Substitutions in a minibinder against F0F1 ATP synthase subunit epsilon

The target was F0F1 ATP synthase subunit epsilon from an Omnitrophica bacterium.

Target sequence: MEPFYELKVLTPKGAVYAGQVIHALVPAEDGFIGVLANHAPYVSSSSGGRFEVRERNDHLIKFRAGAGFFEVANNQATFFTQTWEPL

Starting binder sequence: MTVLEITFKSKNNISRFEFDLETGEFELIEESEDYDESLVSLVKKGLQLSPDYEFEIRLKKKQ

The predicted pose of the binder on its target:
């Protein structure tokens, strides 16, 4: 049983993604960061780019994200952005 | 125009920023006594927070 966390992606128009994920690849300013469950509290701005999530059912989903802001703590993660497109 | 209002609190310090989702720019709104431009730089690089920090993020519409 792999540990998981809740991920939401919010835009000014509302939530565009919500799910239980085991891993996310997040486009930070200086590259990508991999985020697993039980990650220490962390914040970062993002210049946007490829955003990948691996959901609890092992489904890999790829997105193109606009610039934004990522935060995770206590197995709750939020990515704030203006644009969010499936790839 | 929508911005993020980001508040960091630790002990006797508060830092409050606005982050513009369209431009990616930070603007300092409130600092208790120890303004620290390096905090913005650290957040841009990614910042792991100690247990003593609390943060709150609000979406905020500006006219």

All structures and effects on binding described here were predicted by computation, and none was measured by experiment.

Round 1. Introduced together into the starting binder, p.Phe19Thr and p.Gln48Leu were a setback for predicted binding. Binder Phe19, in the second strand, had rested against target Ser45, Gly68 and Phe69, while loop residue Gln48 had touched target Ala40. The variant could not be placed reliably, so its contacts were unknown. Threonine may have been too small to replace the aromatic ring, but the two effects could not be separated. The starting design remained the incumbent, the best design so far.

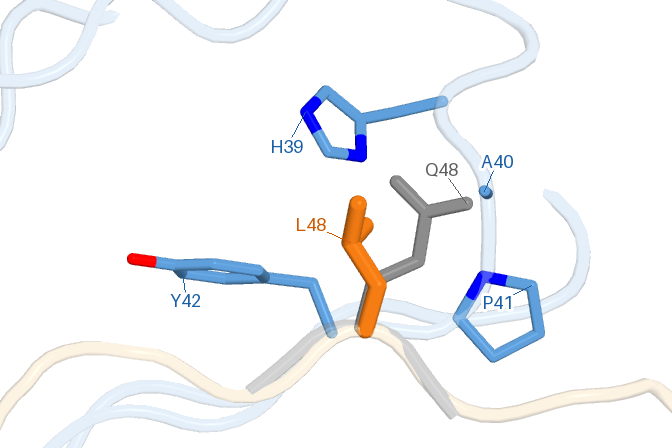
Binder p.Gln48Leu near target His39, Ala40, Pro41 and Tyr42, with the old side chain in gray, the new one in orange and target residues in blue. Each close-up shows one of several predicted models, with close polar atoms joined by dashes; only those that persist from model to model count as bonds in the text.

Round 2. With p.Leu21Asn and p.Leu47Met swapped in, the design ended up a weaker predicted binder. Both leucines sat in binder loops. Leu21 had nestled among target Pro12, Phe80, Thr81 and Gln82, and Leu47 had lain against target Val43 while sharing a backbone hydrogen bond with it. No dependable arrangement of the complex emerged. A polar amide beside proline and phenylalanine was a plausible liability, though the methionine could also have contributed. Neither substitution was kept.

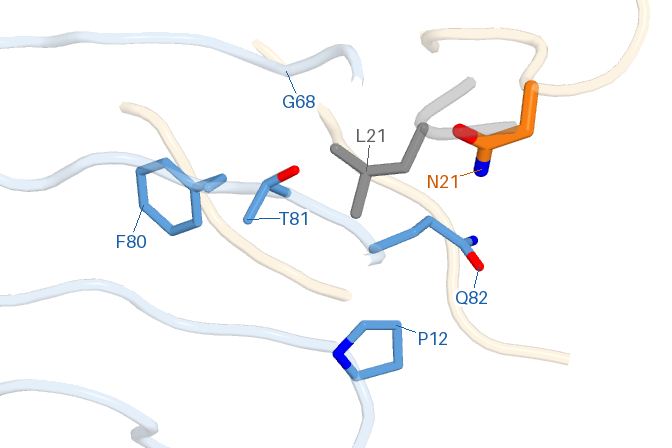
Binder p.Leu21Asn, with the variant laid onto the earlier design's pose, near target Pro12, Phe80, Thr81 and Gln82.

Round 3. Edited by p.Phe26Leu and p.Leu47Ser, the binder was expected to bind about as strongly as the incumbent. In the binder's third strand, Phe26 had reached target Ser45 and Phe69, whereas Leu26 made no lasting contact. Ser47 kept the backbone bond to target Val43 but lost the side-chain packing. Binder Leu49 shifted its packing from target Pro41 to Val43, and the backbone of binder Lys44 gained a hydrogen bond to target Ser45. These gains may have offset the losses, which included binder Glu22 leaving target Gln82. The incumbent stood.

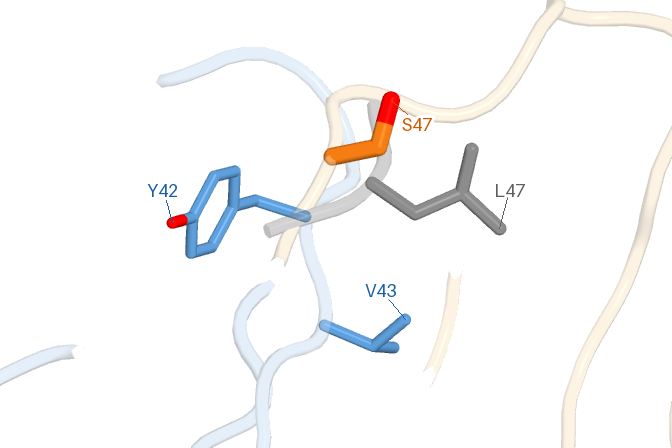
Binder p.Leu47Ser beside target Tyr42 and Val43.

Round 4. Relative to the incumbent, p.Leu4Glu with p.Leu47Ala seemed to disfavor complex formation in the prediction. Binder Leu4, in the first strand, had leaned on target Phe69 and Phe80, and Leu47 had covered target Val43. The variant's position on the target was uncertain. Burying a carboxylate against aromatic rings is generally costly, and alanine offers little surface for packing, so either change could have hurt. Both were dropped.

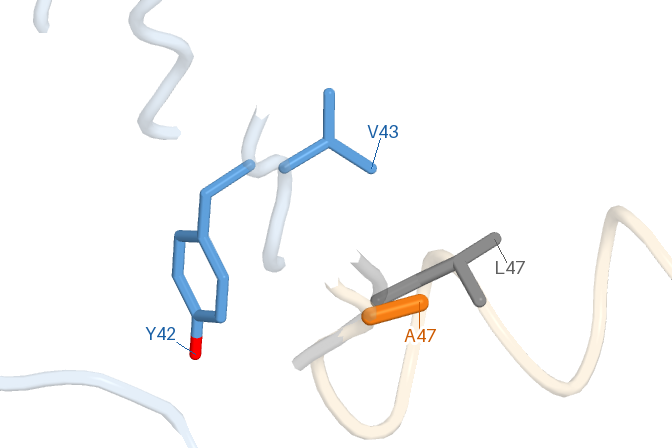
Binder p.Leu47Ala beside target Tyr42 and Val43.

Round 5. Introduced alone, p.Val43Leu was a roughly neutral change for predicted binding. From the binder's helix, Val43 had touched target Val43, Ser44 and Phe69 and made a backbone hydrogen bond with target Ser45. Leu43 preserved the bond but none of that packing. Binder Leu49 gained contact with target Val43, while binder Phe8, Leu21 and Phe55 lost target Val43, Gln82 and Ala73, respectively. The contacts did not explain why so little changed overall. The substitution was not adopted.

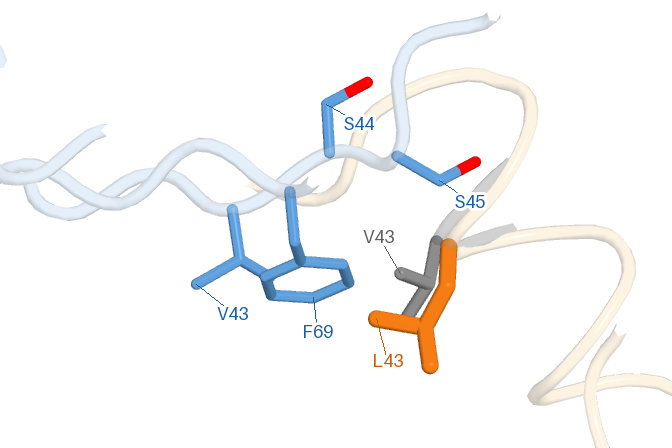
Binder p.Val43Leu near target Val43, Ser44, Ser45 and Phe69.

Round 6. Swapping in p.Leu39Val and p.Leu47Asn left a weaker predicted binder. Position 39, in the binder's helix, had no persistent target contact with either side chain. Asn47 held the backbone bond to target Val43 without packing against it, and binder Leu49 again traded target Pro41 for Val43. Similar changes had been tolerated in round 3, so lost packing alone was an incomplete explanation. Valine, which favors helices less than leucine does, may have added a cost within the binder. The incumbent was retained.

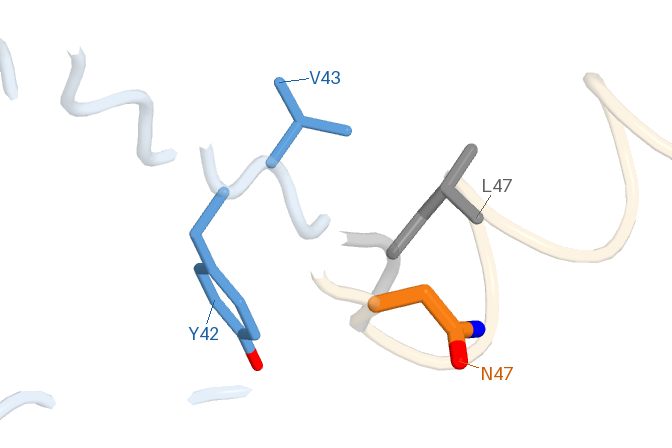
Binder p.Leu47Asn beside target Tyr42 and Val43.

Round 7. Edited by p.Gln48Ile and p.Ile57Val, the binder was predicted to bind more strongly. Binder Gln48 had rested on target Ala40, and Ile48 only grazed Ala40, Pro41 and Tyr42. In the binder's fourth strand, Val57 met target Phe69, Glu71 and Phe80 just as isoleucine had. Binder Leu49 lost its packing with target Pro41. These contacts offered no clear reason for the gain, and neither substitution could be credited alone. Both entered the new incumbent.

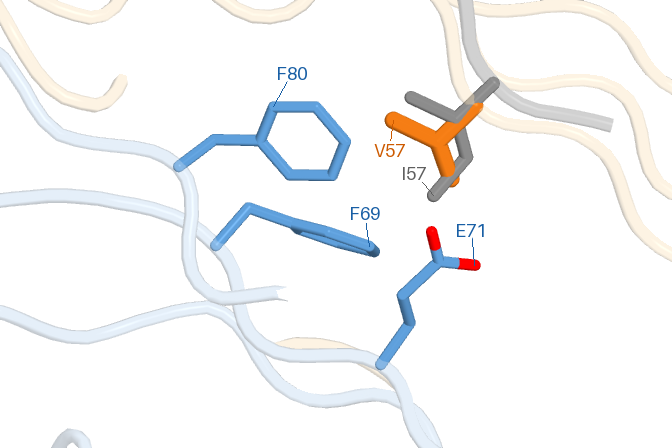
Binder p.Ile57Val near target Phe69, Glu71 and Phe80.

Round 8. Relative to the new incumbent, p.Leu49Gln appeared to disfavor the modelled complex. Binder loop residue Leu49 had formed a backbone hydrogen bond with target Pro41. Gln49 lost this bond and lay against target Tyr42 instead. Farther away, binder Leu21, Phe26 and Val43 lost contact with target Pro12, Ser45 and Ser44, respectively. Because glutamine has the same backbone groups as leucine, the missing bond suggested that the polar side chain had repositioned the loop. Leu49 stayed.

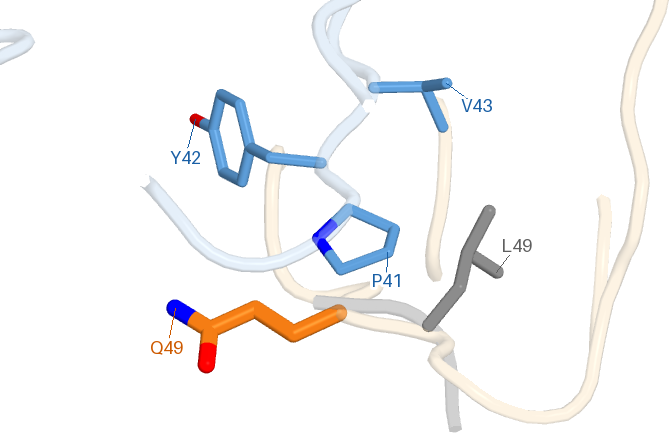
Binder p.Leu49Gln near target Pro41, Tyr42 and Val43.

Round 9. Introduced together, p.Phe19Arg and p.Leu59Asn were a large setback for predicted binding. Binder Phe19 had covered target Ser45, Gly68 and Phe69, and Leu59, in the fourth strand, had touched target Phe80. No trustworthy binding geometry was obtained. Both substitutions put strongly polar groups where nonpolar side chains had met the target's aromatic rings, which probably made burial less favorable. As in round 1, the part played by position 19 was not isolated. Both were discarded.

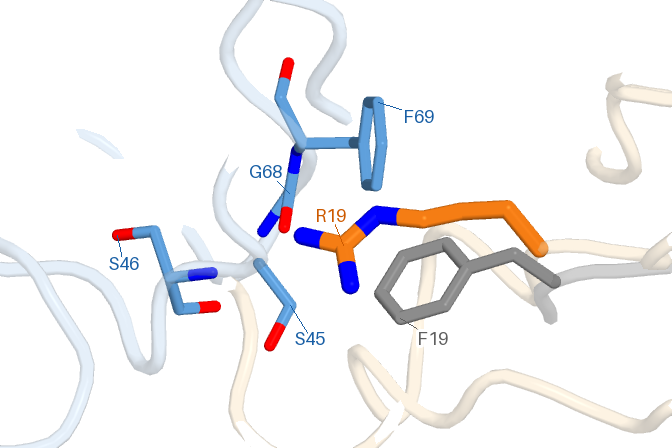
Binder p.Phe19Arg, with the variant laid onto the earlier design's pose, near target Ser45, Ser46, Gly68 and Phe69.

Round 10. With p.Ile6Arg swapped in, the design ended up a much weaker predicted binder. Binder Ile6, in the first strand, had sat against target Phe69, and the arginine variant could not be positioned with confidence. This substitution stood alone, so the loss belonged to position 6. A long, charged side chain was probably hard to accommodate where a compact hydrophobic one had met the ring, even with target Glu71 nearby. Ile6 was retained.

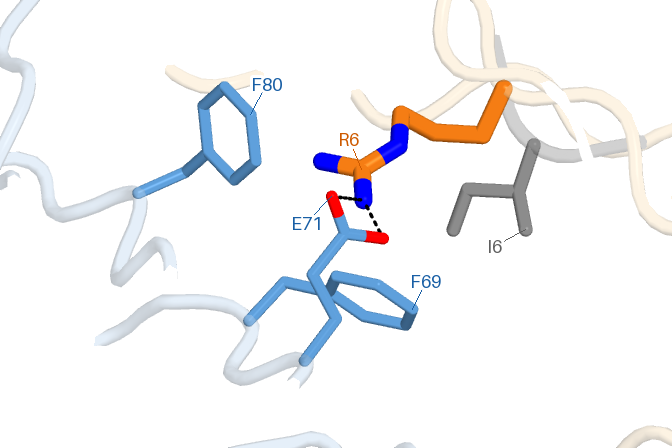
Binder p.Ile6Arg near target Phe69, Glu71 and Phe80.

Round 11. Edited by p.Val43Ile, the binder was expected to bind far more strongly. Binder Ile43 kept valine's backbone bond to target Ser45 and its packing with Ser44 and Phe69, though it no longer touched target Val43. No new contact accounted for the gain. Leucine, the same size as isoleucine, had been neutral on an earlier background in round 5, which pointed to shape. Isoleucine keeps valine's branch at the beta carbon and adds a carbon, so it may have filled the space better without losing valine's fit. This variant became the incumbent.

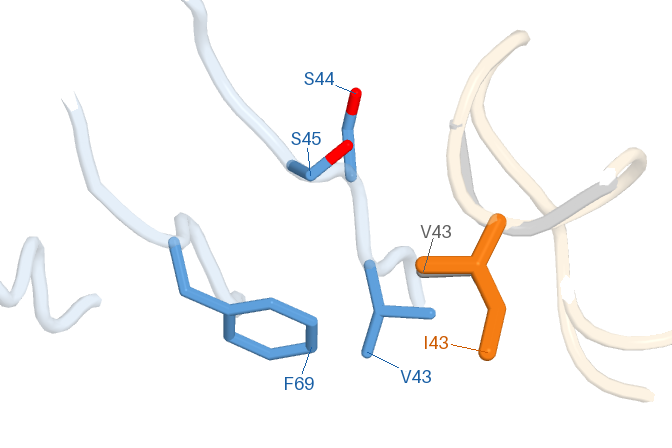
Binder p.Val43Ile near target Val43, Ser44, Ser45 and Phe69.

Round 12. Relative to that incumbent, p.Ser38Asn with p.Leu47Ser seemed to strongly disfavor the computed complex. Neither serine nor asparagine at binder helix position 38 made sustained target contact. Ser47 again kept the backbone bond to target Val43 and gave up the packing, with binder Leu49 moving against that valine. Binder Phe26 lost target Phe69. Since Ser47 had been tolerated in round 3, the penalty could have come from Asn38, from the changed background or from the absence of the extra backbone bond seen then. Neither substitution was kept.

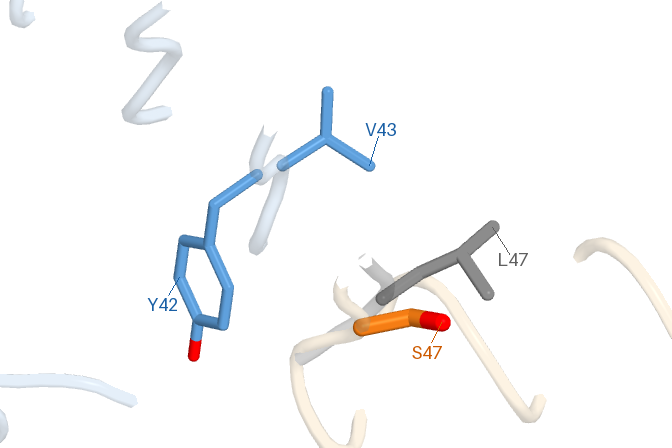
Binder p.Leu47Ser beside target Tyr42 and Val43.

Round 13. Introduced into the incumbent, p.Thr2Leu and p.Lys45Tyr were a major setback for predicted binding. Leu2, in the binder's first strand, touched target Pro12 as threonine had. In the binder's helix, Lys45 had only brushed target Tyr42, and Tyr45 remained marginal to Tyr42 and Ser44. Binder Leu21 lost target Thr81. The added hydrophobic bulk found no firm new partner, but these small differences did not explain so large a drop. The pair was set aside.

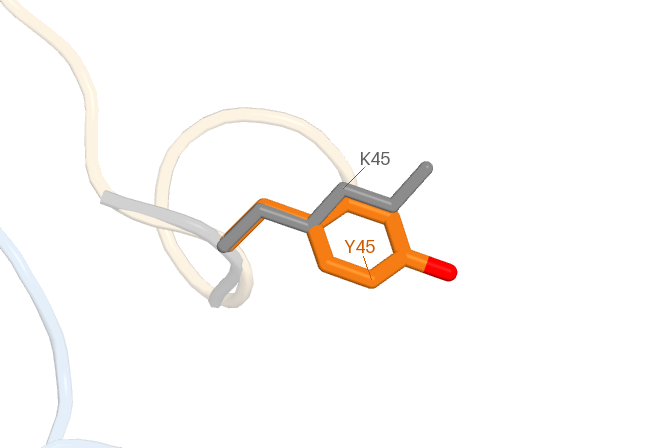
Binder p.Lys45Tyr, with no target residue close enough to be drawn.

Round 14. Swapping in p.Phe55Val and p.Leu59Ile gave a stronger predicted binder. Both sat in the binder's fourth strand. Phe55 had touched target Val43, Glu71 and Ala73, whereas Val55 met Val43 and Phe69. Ile59 kept leucine's contact with target Phe80 and added Pro12. Binder Ile48 settled against target Ala40, and Leu49 against Pro41 and Val43, while binder Leu4, Phe19 and Phe26 all left target Phe69. Beta-branched residues suit strands, and the pair may have let the binder seat differently on this nonpolar surface, although their separate contributions were unknown. Both were carried forward.

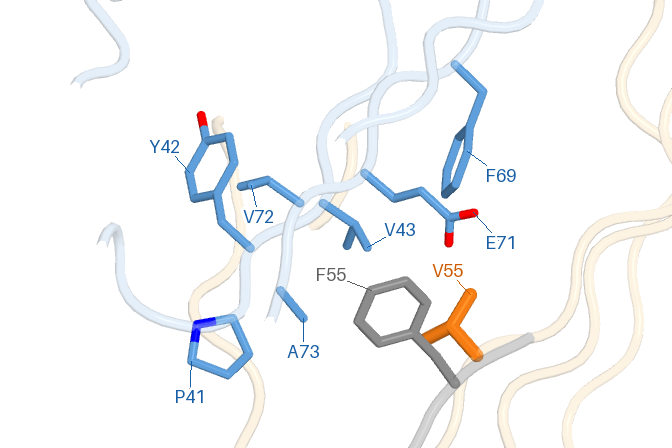
Binder p.Phe55Val near target Val43, Phe69, Glu71 and Ala73.

Round 15. Edited by p.Leu4Trp and p.Leu47Val, the binder was predicted to bind much less strongly. In the incumbent, Leu4 had touched target Phe80, and Leu47 had both packed with target Val43 and bonded to its backbone. The variant yielded no reliable placement. Tryptophan may have crowded the space beside Phe80, and valine may have altered the loop. As in round 4, the two positions changed together, leaving the cause unresolved. Both leucines stayed.

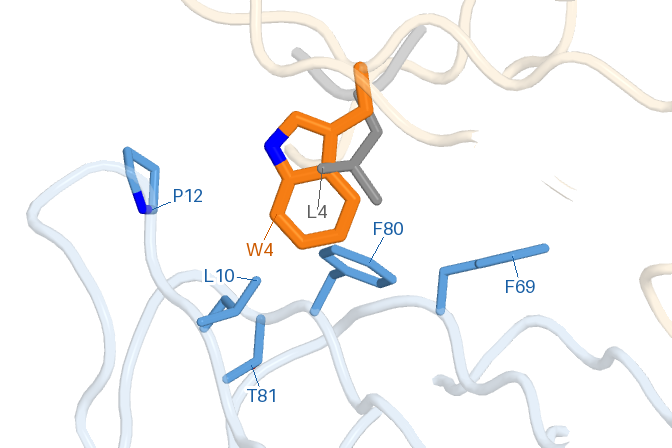
Binder p.Leu4Trp near target Leu10, Pro12, Phe69, Phe80 and Thr81.

Round 16. Relative to the incumbent, p.Glu31Lys with p.Lys61Glu seemed to favor complex formation in the prediction. Binder positions 31 and 61, in the third and fourth strands, made no stable target contact before or after. The exchange preserved net charge, so it might have acted through charge distribution or the binder's own fold, but the contacts gave no explanation. Both substitutions were accepted.

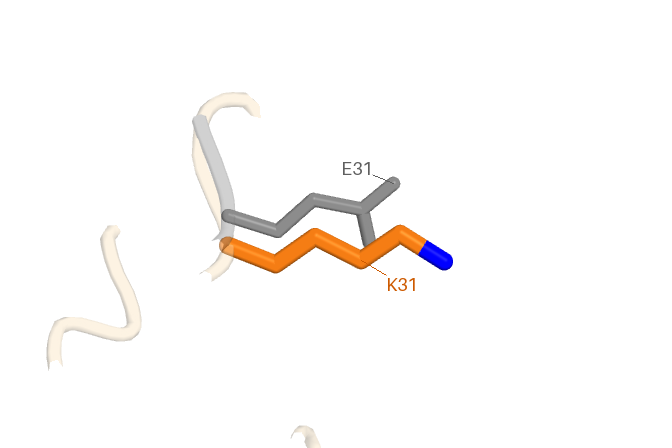
Binder p.Glu31Lys, with no target residue close enough to be drawn.

The round 16 design was the best overall. It carried p.Glu31Lys, p.Val43Ile, p.Gln48Ile, p.Phe55Val, p.Ile57Val, p.Leu59Ile and p.Lys61Glu, and was predicted to bind far better than the starting design, with a confidently modelled interface.

Final binder sequence: MTVLEITFKSKNNISRFEFDLETGEFELIEKSEDYDESLVSLIKKGLILSPDYEVEVRIKEKQ

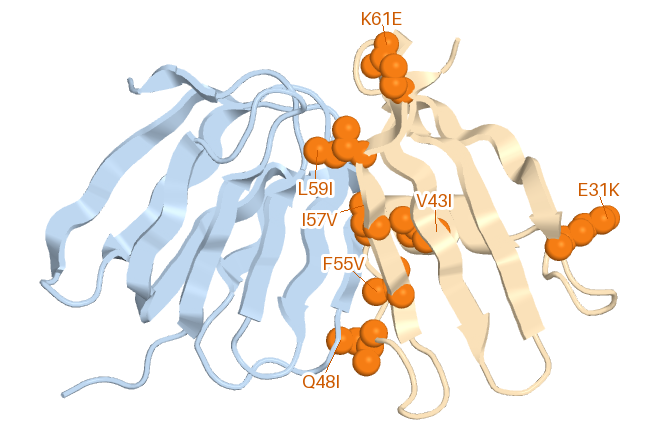
The whole final complex, with the target in pale blue, the binder in pale orange and the side chains that differ from the start as orange spheres.

The predictions favored a binder that covered target Phe69, Phe80, Val43 and Pro12 with mostly nonpolar side chains. Compact, branched residues suited this surface: binder Ile6, Ile43, Val55 and Val57 met Phe69, while Leu4, Val57 and Ile59 met Phe80. Binder Phe8 lay against target Val43, Phe19 against Ser45 and Gly68, and Leu21 against Pro12, Thr81 and Gln82. Along the target stretch from Pro41 to Ser45, the favored designs combined hydrophobic side chains with backbone hydrogen bonds, running from binder Ile43 to Ser45, Leu47 to Val43 and Leu49 to Pro41.

Single substitutions gave the clearest guidance: the predictions favored isoleucine at binder position 43, where leucine brought no gain, and disfavored arginine at 6 and glutamine at 49. Paired substitutions argued more tentatively against polar or charged residues at binder positions 4, 19, 21 and 59, against tryptophan at 4, and against added hydrophobic bulk at 2 and 45. No replacement for Leu47 appeared in an improved design, so leucine remained the choice best supported by the predictions there.